Engineer: The target is a helix-turn-helix domain-containing protein from Actinomycetes: MTSRQRPSAARPLSLAPSQAAPPALPQRYLSPEDVAALFGVPLETVYQWRRKRTGPPGFRVGRHLRYDPNAVAQWVADQTGEAA

The starting antibody Fv, with heavy (HC) and light (LC) chains each numbered sequentially, is: VH: QVQLVQSGAEVKKPGASVKVSCKASGYTTGIARVSWVRQAPGQGIEWMGWIFNKLPVTNYAQKVQGRVTMTTDRSTSTAYMDLRSLRSDDTAVYYCARKDIEFSPGGPLKSEGGVWGQGTTVTVSS VL: DVVMTQSPLSLPVTLGQPASISCRSSQSVVGSNGNTFVNWFQQRPGQSPRRLIYKGSIRDSGVPDRFSGSGSGTDFTLKISRVEAEDVGFYYCMQKAKFPPTFGGGTKVEIK

Predicted complex (target, then binder):
């Protein structure tokens, strides 16, 4: 739901078919395990990042930690910033 | 060493579509951002958009919004740019550029300035 | 869109002499944190573009130290302290401070 607060996330043709899913399906949020696999780091590192507030931004759904792919992508862009 | 090989030159009529591929060889273990730009004959470079290979996130230039779709296929390490409803002013050399980003527990490792494909000439004429 | 205006359009230089390329933006491309979001690219004849400078002044890895970038606000400069034969080609500035990223029109550097 956080992606709906972003003007760029509402672009009708900009969603990538990352999961080979049919077009127009809602994007699901990432788990901490998904984030660990994405960055190639141990799961413990993702939790350390969360505790230290040094990794991608996450949010809670009940007791579960989740990550908006758009927010993660923005965070990655910021980390590689002008070096990219 | 990462190398990008793009698909071959295309000649199209107005109203048609073109799909350019950009295949990466070499290392590809990190998150990659693939950007697409184009360069019309005798002109400068125009940014078209980018896509991440491991995140379902794209961002397109307004000028091509609605006509462009960028995708990736991780199994073949190939990015695609599909441009529809072609016009004569879409005639250009199209380039992909790829930046691989590695992370460690201490944060992101410094990445290089990226790698560019050799370019794909697309000619749109009636 | 932010317009990036380069000058000169053509720059014939003598080997070993300095070269200077100017780029002017239509709006500020300095972010709220003071970072300059200007890159410089080199495109040698028949080749794809290559980034030389990012954040206005930082050289990419492997870029010779004869290349330097400077400037602030809306005025930016790429300098080559001593031009070598391999420096022939087109040079482009690019801003990424404001969406969409935009490129300058290019400067052709050639040996006279």

Analyst: All structures and outcomes here are unverified predictions from a structural model, not measurements.

Engineer: Characterise the effect of HC L55H with LC F37D on binding.

Analyst: Predicted binding suffers, so the parent stays. HC L55, in CDR-H2, rests against target L38 and A73, while LC F37 has no steady contact. The variant has no reliable pose. Polar histidine may suit that nonpolar patch poorly, but either mutation could be responsible.

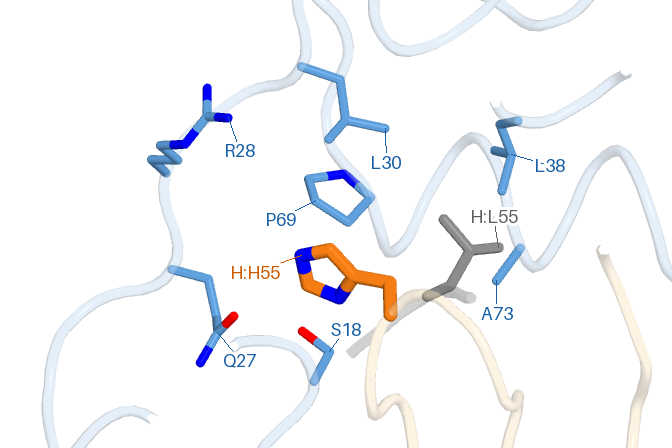
HC L55H is laid onto the parent's pose near target L38, P69 and A73, with the old side chain gray, the new orange and target residues blue. In every panel, a dashed line is a polar contact in that particular model; a bond that most other predictions lack is treated as absent in the text.

Engineer: Tag HC N59I/F103S with LC F37N/D60G as better, worse or a tie.

Analyst: Worse, by prediction, and the model cannot place it with confidence. Only HC F103, in CDR-H3, has steady contacts in the parent, with target F39, W75, V76 and Q79. Serine is probably too small and polar to cover them, though its effect is not isolated.

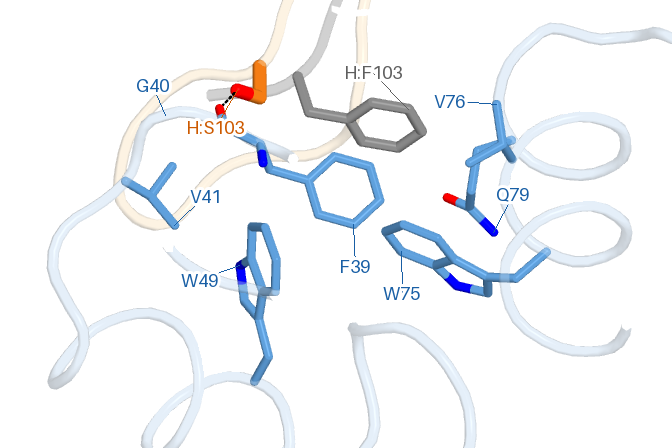
HC F103S is shown with target F39, W75, V76 and Q79.

Engineer: Help me understand how HC I31M/K54Y/P56L/T58S affects recognition.

Analyst: Modelled recognition suffers. In the parent, HC I31 meets target L38 and F39, HC K54 meets target L38, HC P56 meets target Q27, and HC T58 has no steady partner. With no trustworthy pose for the variant, the cause is unclear.

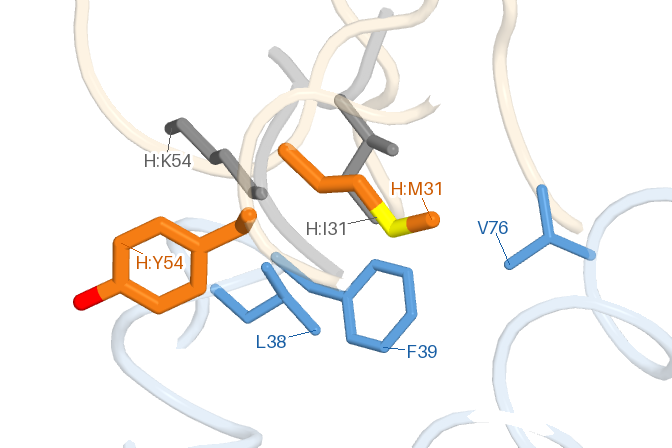
HC I31M/K54Y is shown with target L38, F39 and V76.

Engineer: Does HC R33K/L55D/P56A/S104P bind worse than the parent?

Analyst: Yes, it is predicted to, again without a dependable pose. HC R33 and S104 only graze the target, and HC P56 lies against target Q27. Putting aspartate's charge where HC L55 meets target L38 and A73 is one plausible cost among the four mutations.

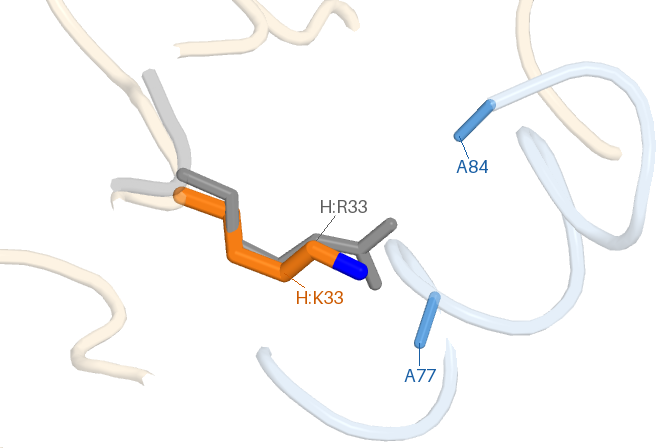
HC R33K is laid onto the parent's pose near target A77 and A84.

Engineer: Predict the consequence of LC F37Y/K55R for target engagement.

Analyst: Probably no change, so the parent is kept. Neither original residue has a steady contact. The tyrosine finds none either, and the arginine just brushes target G81. The pose shifts and HC P108 leaves target Q79.

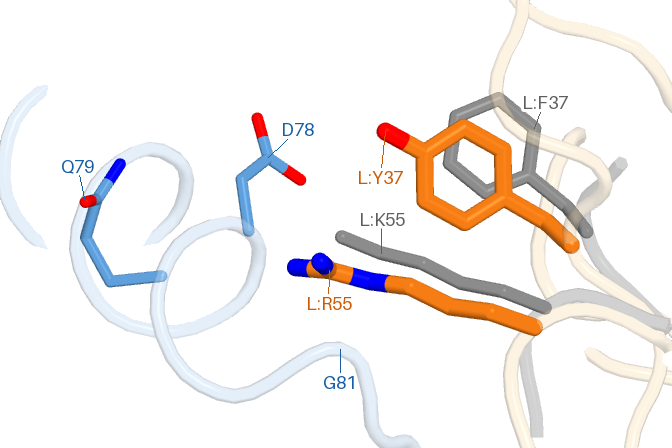
LC F37Y/K55R is shown near target D78, Q79 and G81, with the parent laid onto the new pose.

Engineer: What is the effect of HC S104E on binding?

Analyst: Predicted binding is essentially unaltered. The serine skims target V41 and W49, while glutamate has no steady partner, which may explain why its charge is tolerated. In the shifted pose HC L109 gains target T80, but other CDR-H3 contacts go, including HC P105's backbone hydrogen bond to target W49. The parent stands.

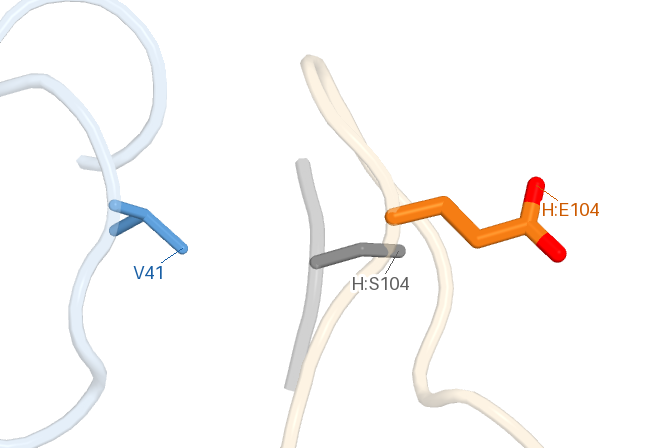
HC S104E is shown with target V41.

Engineer: Better, worse or a tie for HC I31L?

Analyst: Better in the model, and it becomes the parent. This CDR-H1 residue contacts target L38 and F39 both before and after. Leucine branches farther from the backbone and may fit that hydrophobic helix surface more comfortably. The contacts alone do not explain the gain, since the pose shifts and HC P105 loses its bond to target W49.

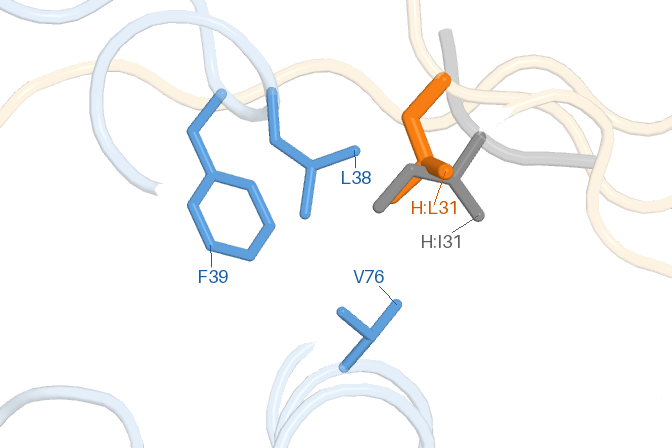
HC I31L is shown with target L38, F39 and V76.

Engineer: How does HC V57K affect recognition?

Analyst: Predicted recognition looks much the same. Valine covers target P69, N70 and A73, whereas lysine keeps A73 and hydrogen-bonds to target Q74. The pose moves, adding hydrogen bonds from HC R33 to target T80 and LC K96 to target A83. Polar gains seem to balance lost packing, and valine stays.

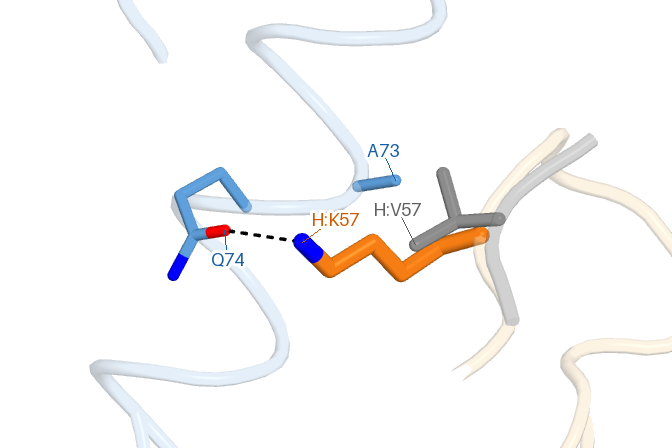
HC V57K is shown near target A73 and Q74, with the parent laid onto the new pose.

Engineer: Is HC L31M/I101N with LC K55R/K96A a worse binder than the parent?

Analyst: Yes, the prediction is worse, despite several new contacts. HC M31 adds target V76, LC R55 reaches target G81, and LC A96 keeps target E82 while bonding backbone to backbone with target A83. However, HC I101N gives up target T80 and puts a polar amide against target V76, and HC P56 slips off target P69. The lost packing may matter, but no single mutation can be blamed.

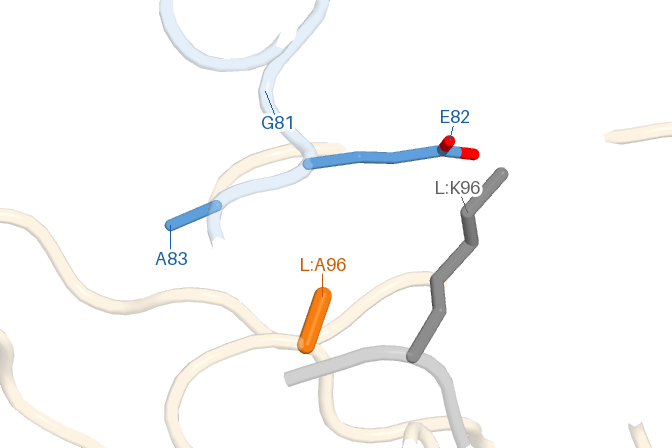
LC K96A is shown with target G81, E82 and A83.

Engineer: What do you predict for engagement with HC T58A and LC K96Q?

Analyst: Probably no change, and neither is kept. HC position 58 has no steady contact either way. In CDR-L3, glutamine lies against target E82 as lysine does, and the shifted pose adds a backbone hydrogen bond to target A84. The positive charge appears dispensable in this parent.

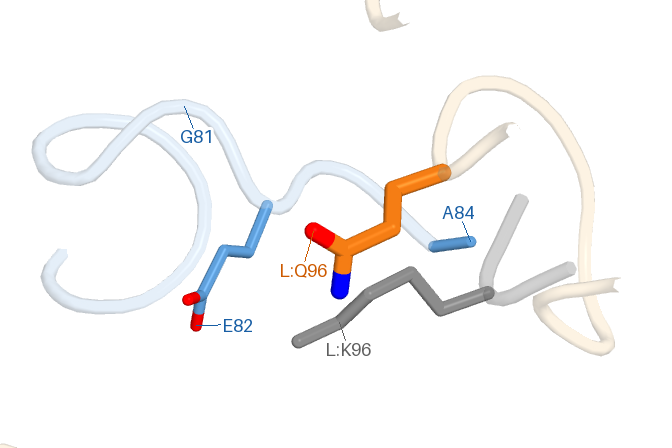
LC K96Q is shown with target G81, E82 and A84.

Engineer: Characterise the effect of HC P56D.

Analyst: Computed binding is about the same, so the parent holds. Proline touches target Q27 and P69, with a backbone hydrogen bond to Q27, and aspartate keeps none of this. As the pose shifts, HC L109 gains target W75 and LC K96 bonds to target A83, perhaps compensating.

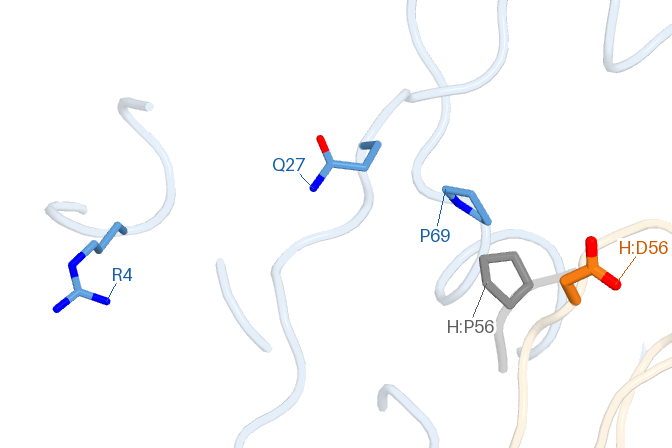
HC P56D is shown with target R4, Q27 and P69.

Engineer: Tag HC F103M as better, worse or a tie.

Analyst: Better, as predicted, making it the new parent. Phenylalanine contacts target F39 and W75, while methionine reaches target V41, W49 and W75. The pose adjusts and HC L109 settles against target F39 and W75. A flexible hydrophobic side chain may let the two binder residues share this aromatic patch.

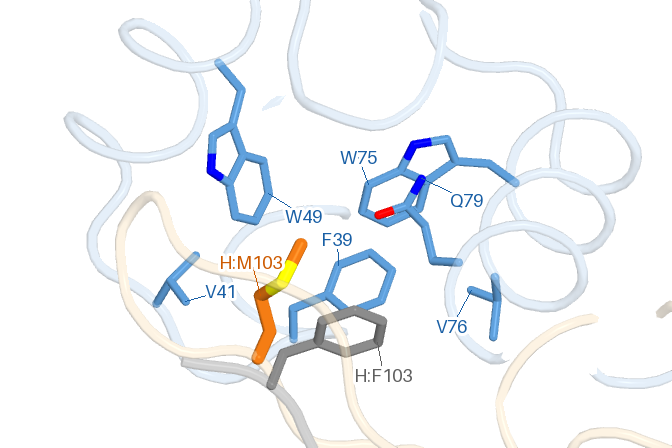
HC F103M is shown with target F39, V41, W49 and W75.

Engineer: Help me understand recognition after HC R33F/I101V with LC G31S/F99Y.

Analyst: Predicted recognition improves, and all four carry forward. HC R33F trades a salt bridge with target E82 for packing against target V76, A77 and E82. LC F99 only grazes target A83 and A84, whereas tyrosine, with its added hydroxyl, hydrogen-bonds to target Q74 and E82. HC V101 keeps target V76, and LC position 31 still has no steady contact.

In the new pose HC W50 gains target A73 and a hydrogen bond to target E82, while HC P56 and L109 lose packing. Covering the helix while giving target E82 other partners may be the benefit, but the credit belongs to the set.

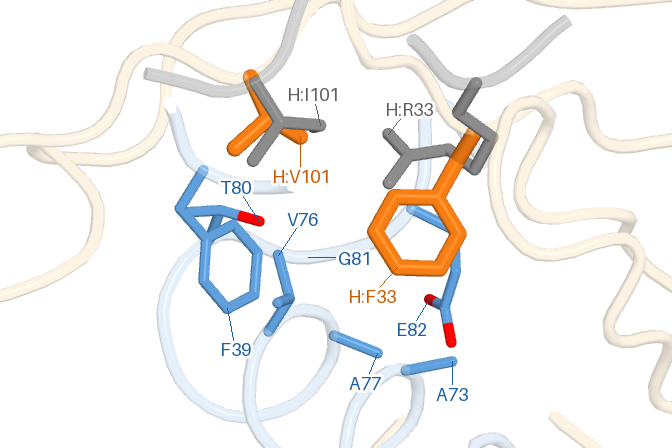
HC R33F/I101V is shown with target V76, A77, T80 and E82.

Engineer: Does HC F33S bind worse than the parent?

Analyst: Yes, far worse in the model, so phenylalanine stays. Serine loses target V76 and A77 and hardly reaches target E82. LC Y99 also loses its bond to target Q74. This single mutation suggests that the interface now depends on a large side chain covering that nonpolar helix face.

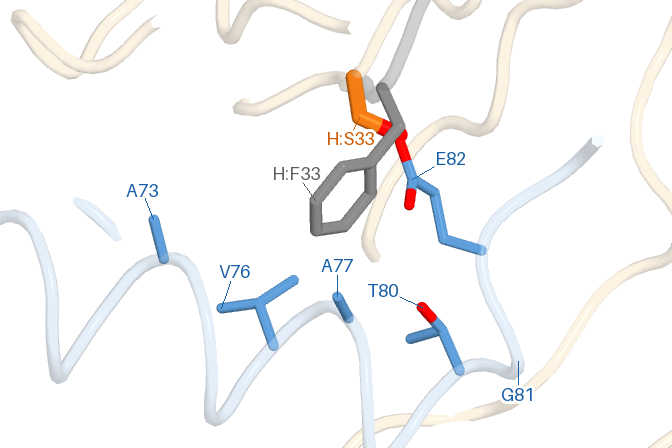
HC F33S is shown with target V76, A77 and E82.

Engineer: Predict the consequence of HC F52M/L55G for engagement.

Analyst: Probably far weaker engagement. HC position 52 keeps target A73 but swaps target V76 for L38. Glycine, having no side chain, loses leucine's contacts with target L38 and P69. The pose shifts, and contacts with target E82 and A83 also go. CDR-H2 seems to need its hydrophobic bulk, though the two mutations cannot be separated.

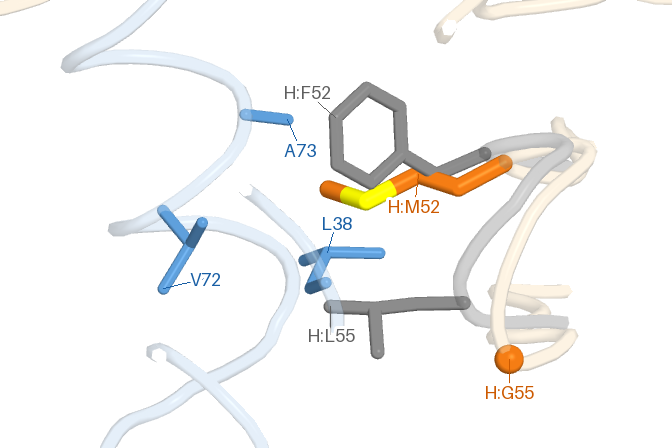
HC F52M/L55G is shown near target L38, V72 and A73, with the parent laid onto the new pose.

Engineer: What is the effect of HC P56D with LC M94W?

Analyst: Predicted binding improves, and the pair joins the parent. HC position 56 has no steady contact before or after. In CDR-L3, tryptophan meets target A84 as methionine does, but offers a broader surface. The pose shifts, so HC L109 regains target F39 and W75 and HC K99 bonds to the backbone of target G81, while a few contacts go, including HC W50's bond to target E82. HC P56D alone ties in an earlier parent, which points to tryptophan without proving it.

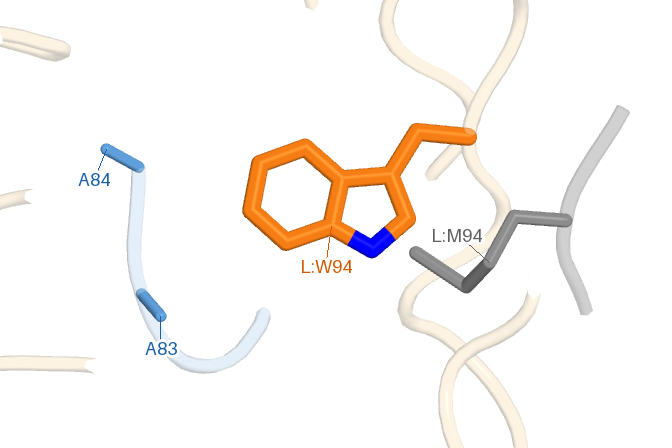
LC M94W is shown with target A83 and A84.

Engineer: Is HC K54A better, worse or a tie?

Analyst: Worse, by prediction, so lysine stays. It lies against target L38, probably through its long hydrocarbon stem, and alanine scarcely reaches that far. CDR-H3 gains some contacts, but HC M103 loses target V41 and HC L109 loses target F39 and W75.

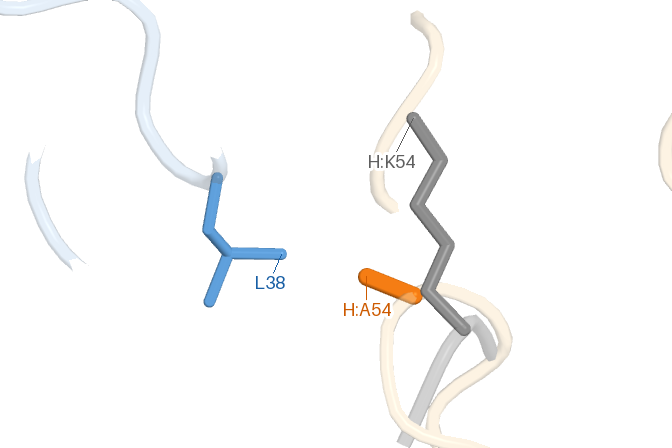
HC K54A is shown with target L38.

Engineer: Which design is best overall?

Analyst: The one carrying HC I31L/R33F/P56D/I101V/F103M and LC G31S/M94W/F99Y. It has a confidently modelled interface and is predicted to bind far better than the start: VH: QVQLVQSGAEVKKPGASVKVSCKASGYTTGLAFVSWVRQAPGQGIEWMGWIFNKLDVTNYAQKVQGRVTMTTDRSTSTAYMDLRSLRSDDTAVYYCARKDVEMSPGGPLKSEGGVWGQGTTVTVSS VL: DVVMTQSPLSLPVTLGQPASISCRSSQSVVSSNGNTFVNWFQQRPGQSPRRLIYKGSIRDSGVPDRFSGSGSGTDFTLKISRVEAEDVGFYYCWQKAKYPPTFGGGTKVEIK

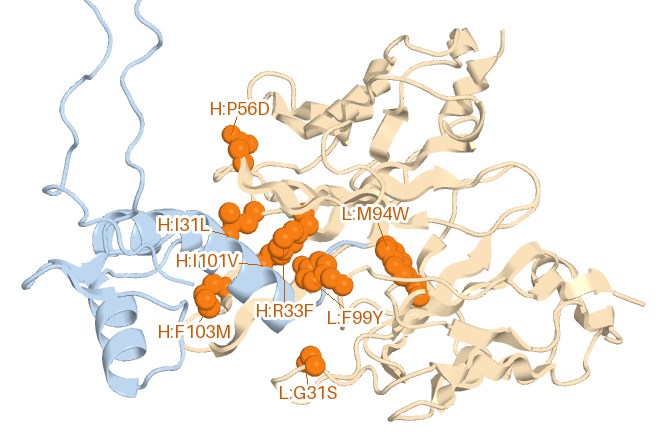
The final complex shows the target in pale blue, the binder in pale orange and side chains that differ from the start as orange spheres.

Engineer: What does this target want from a binder?

Analyst: The predictions favor hydrophobic coverage of its helices. Target L38 and F39 suit leucine at HC 31, with a long side chain at HC 54 and leucine at HC 55 also covering L38. Target A73, V76 and A77 suit aromatics at HC 33, 50 and 52, alongside valine at HC 101. The patch around target F39, V41, W49 and W75 suits flexible methionine at HC 103 beside HC L109.

Polar partners belong at the edges: LC Y99 for target Q74, and HC K99 and LC K96 for the backbone of target T80 to A83, with LC W94 against target A84. Charge is tolerated at HC 56, 57 and 104.

The predictions argue against shrinking HC 33 or 54. Less certainly, since these come in combinations, they disfavor stripping bulk from HC 52 and 55 or placing polar residues at HC 55, 101 or 103. Extra hydrogen bonds that come at the cost of packing bring no predicted gain.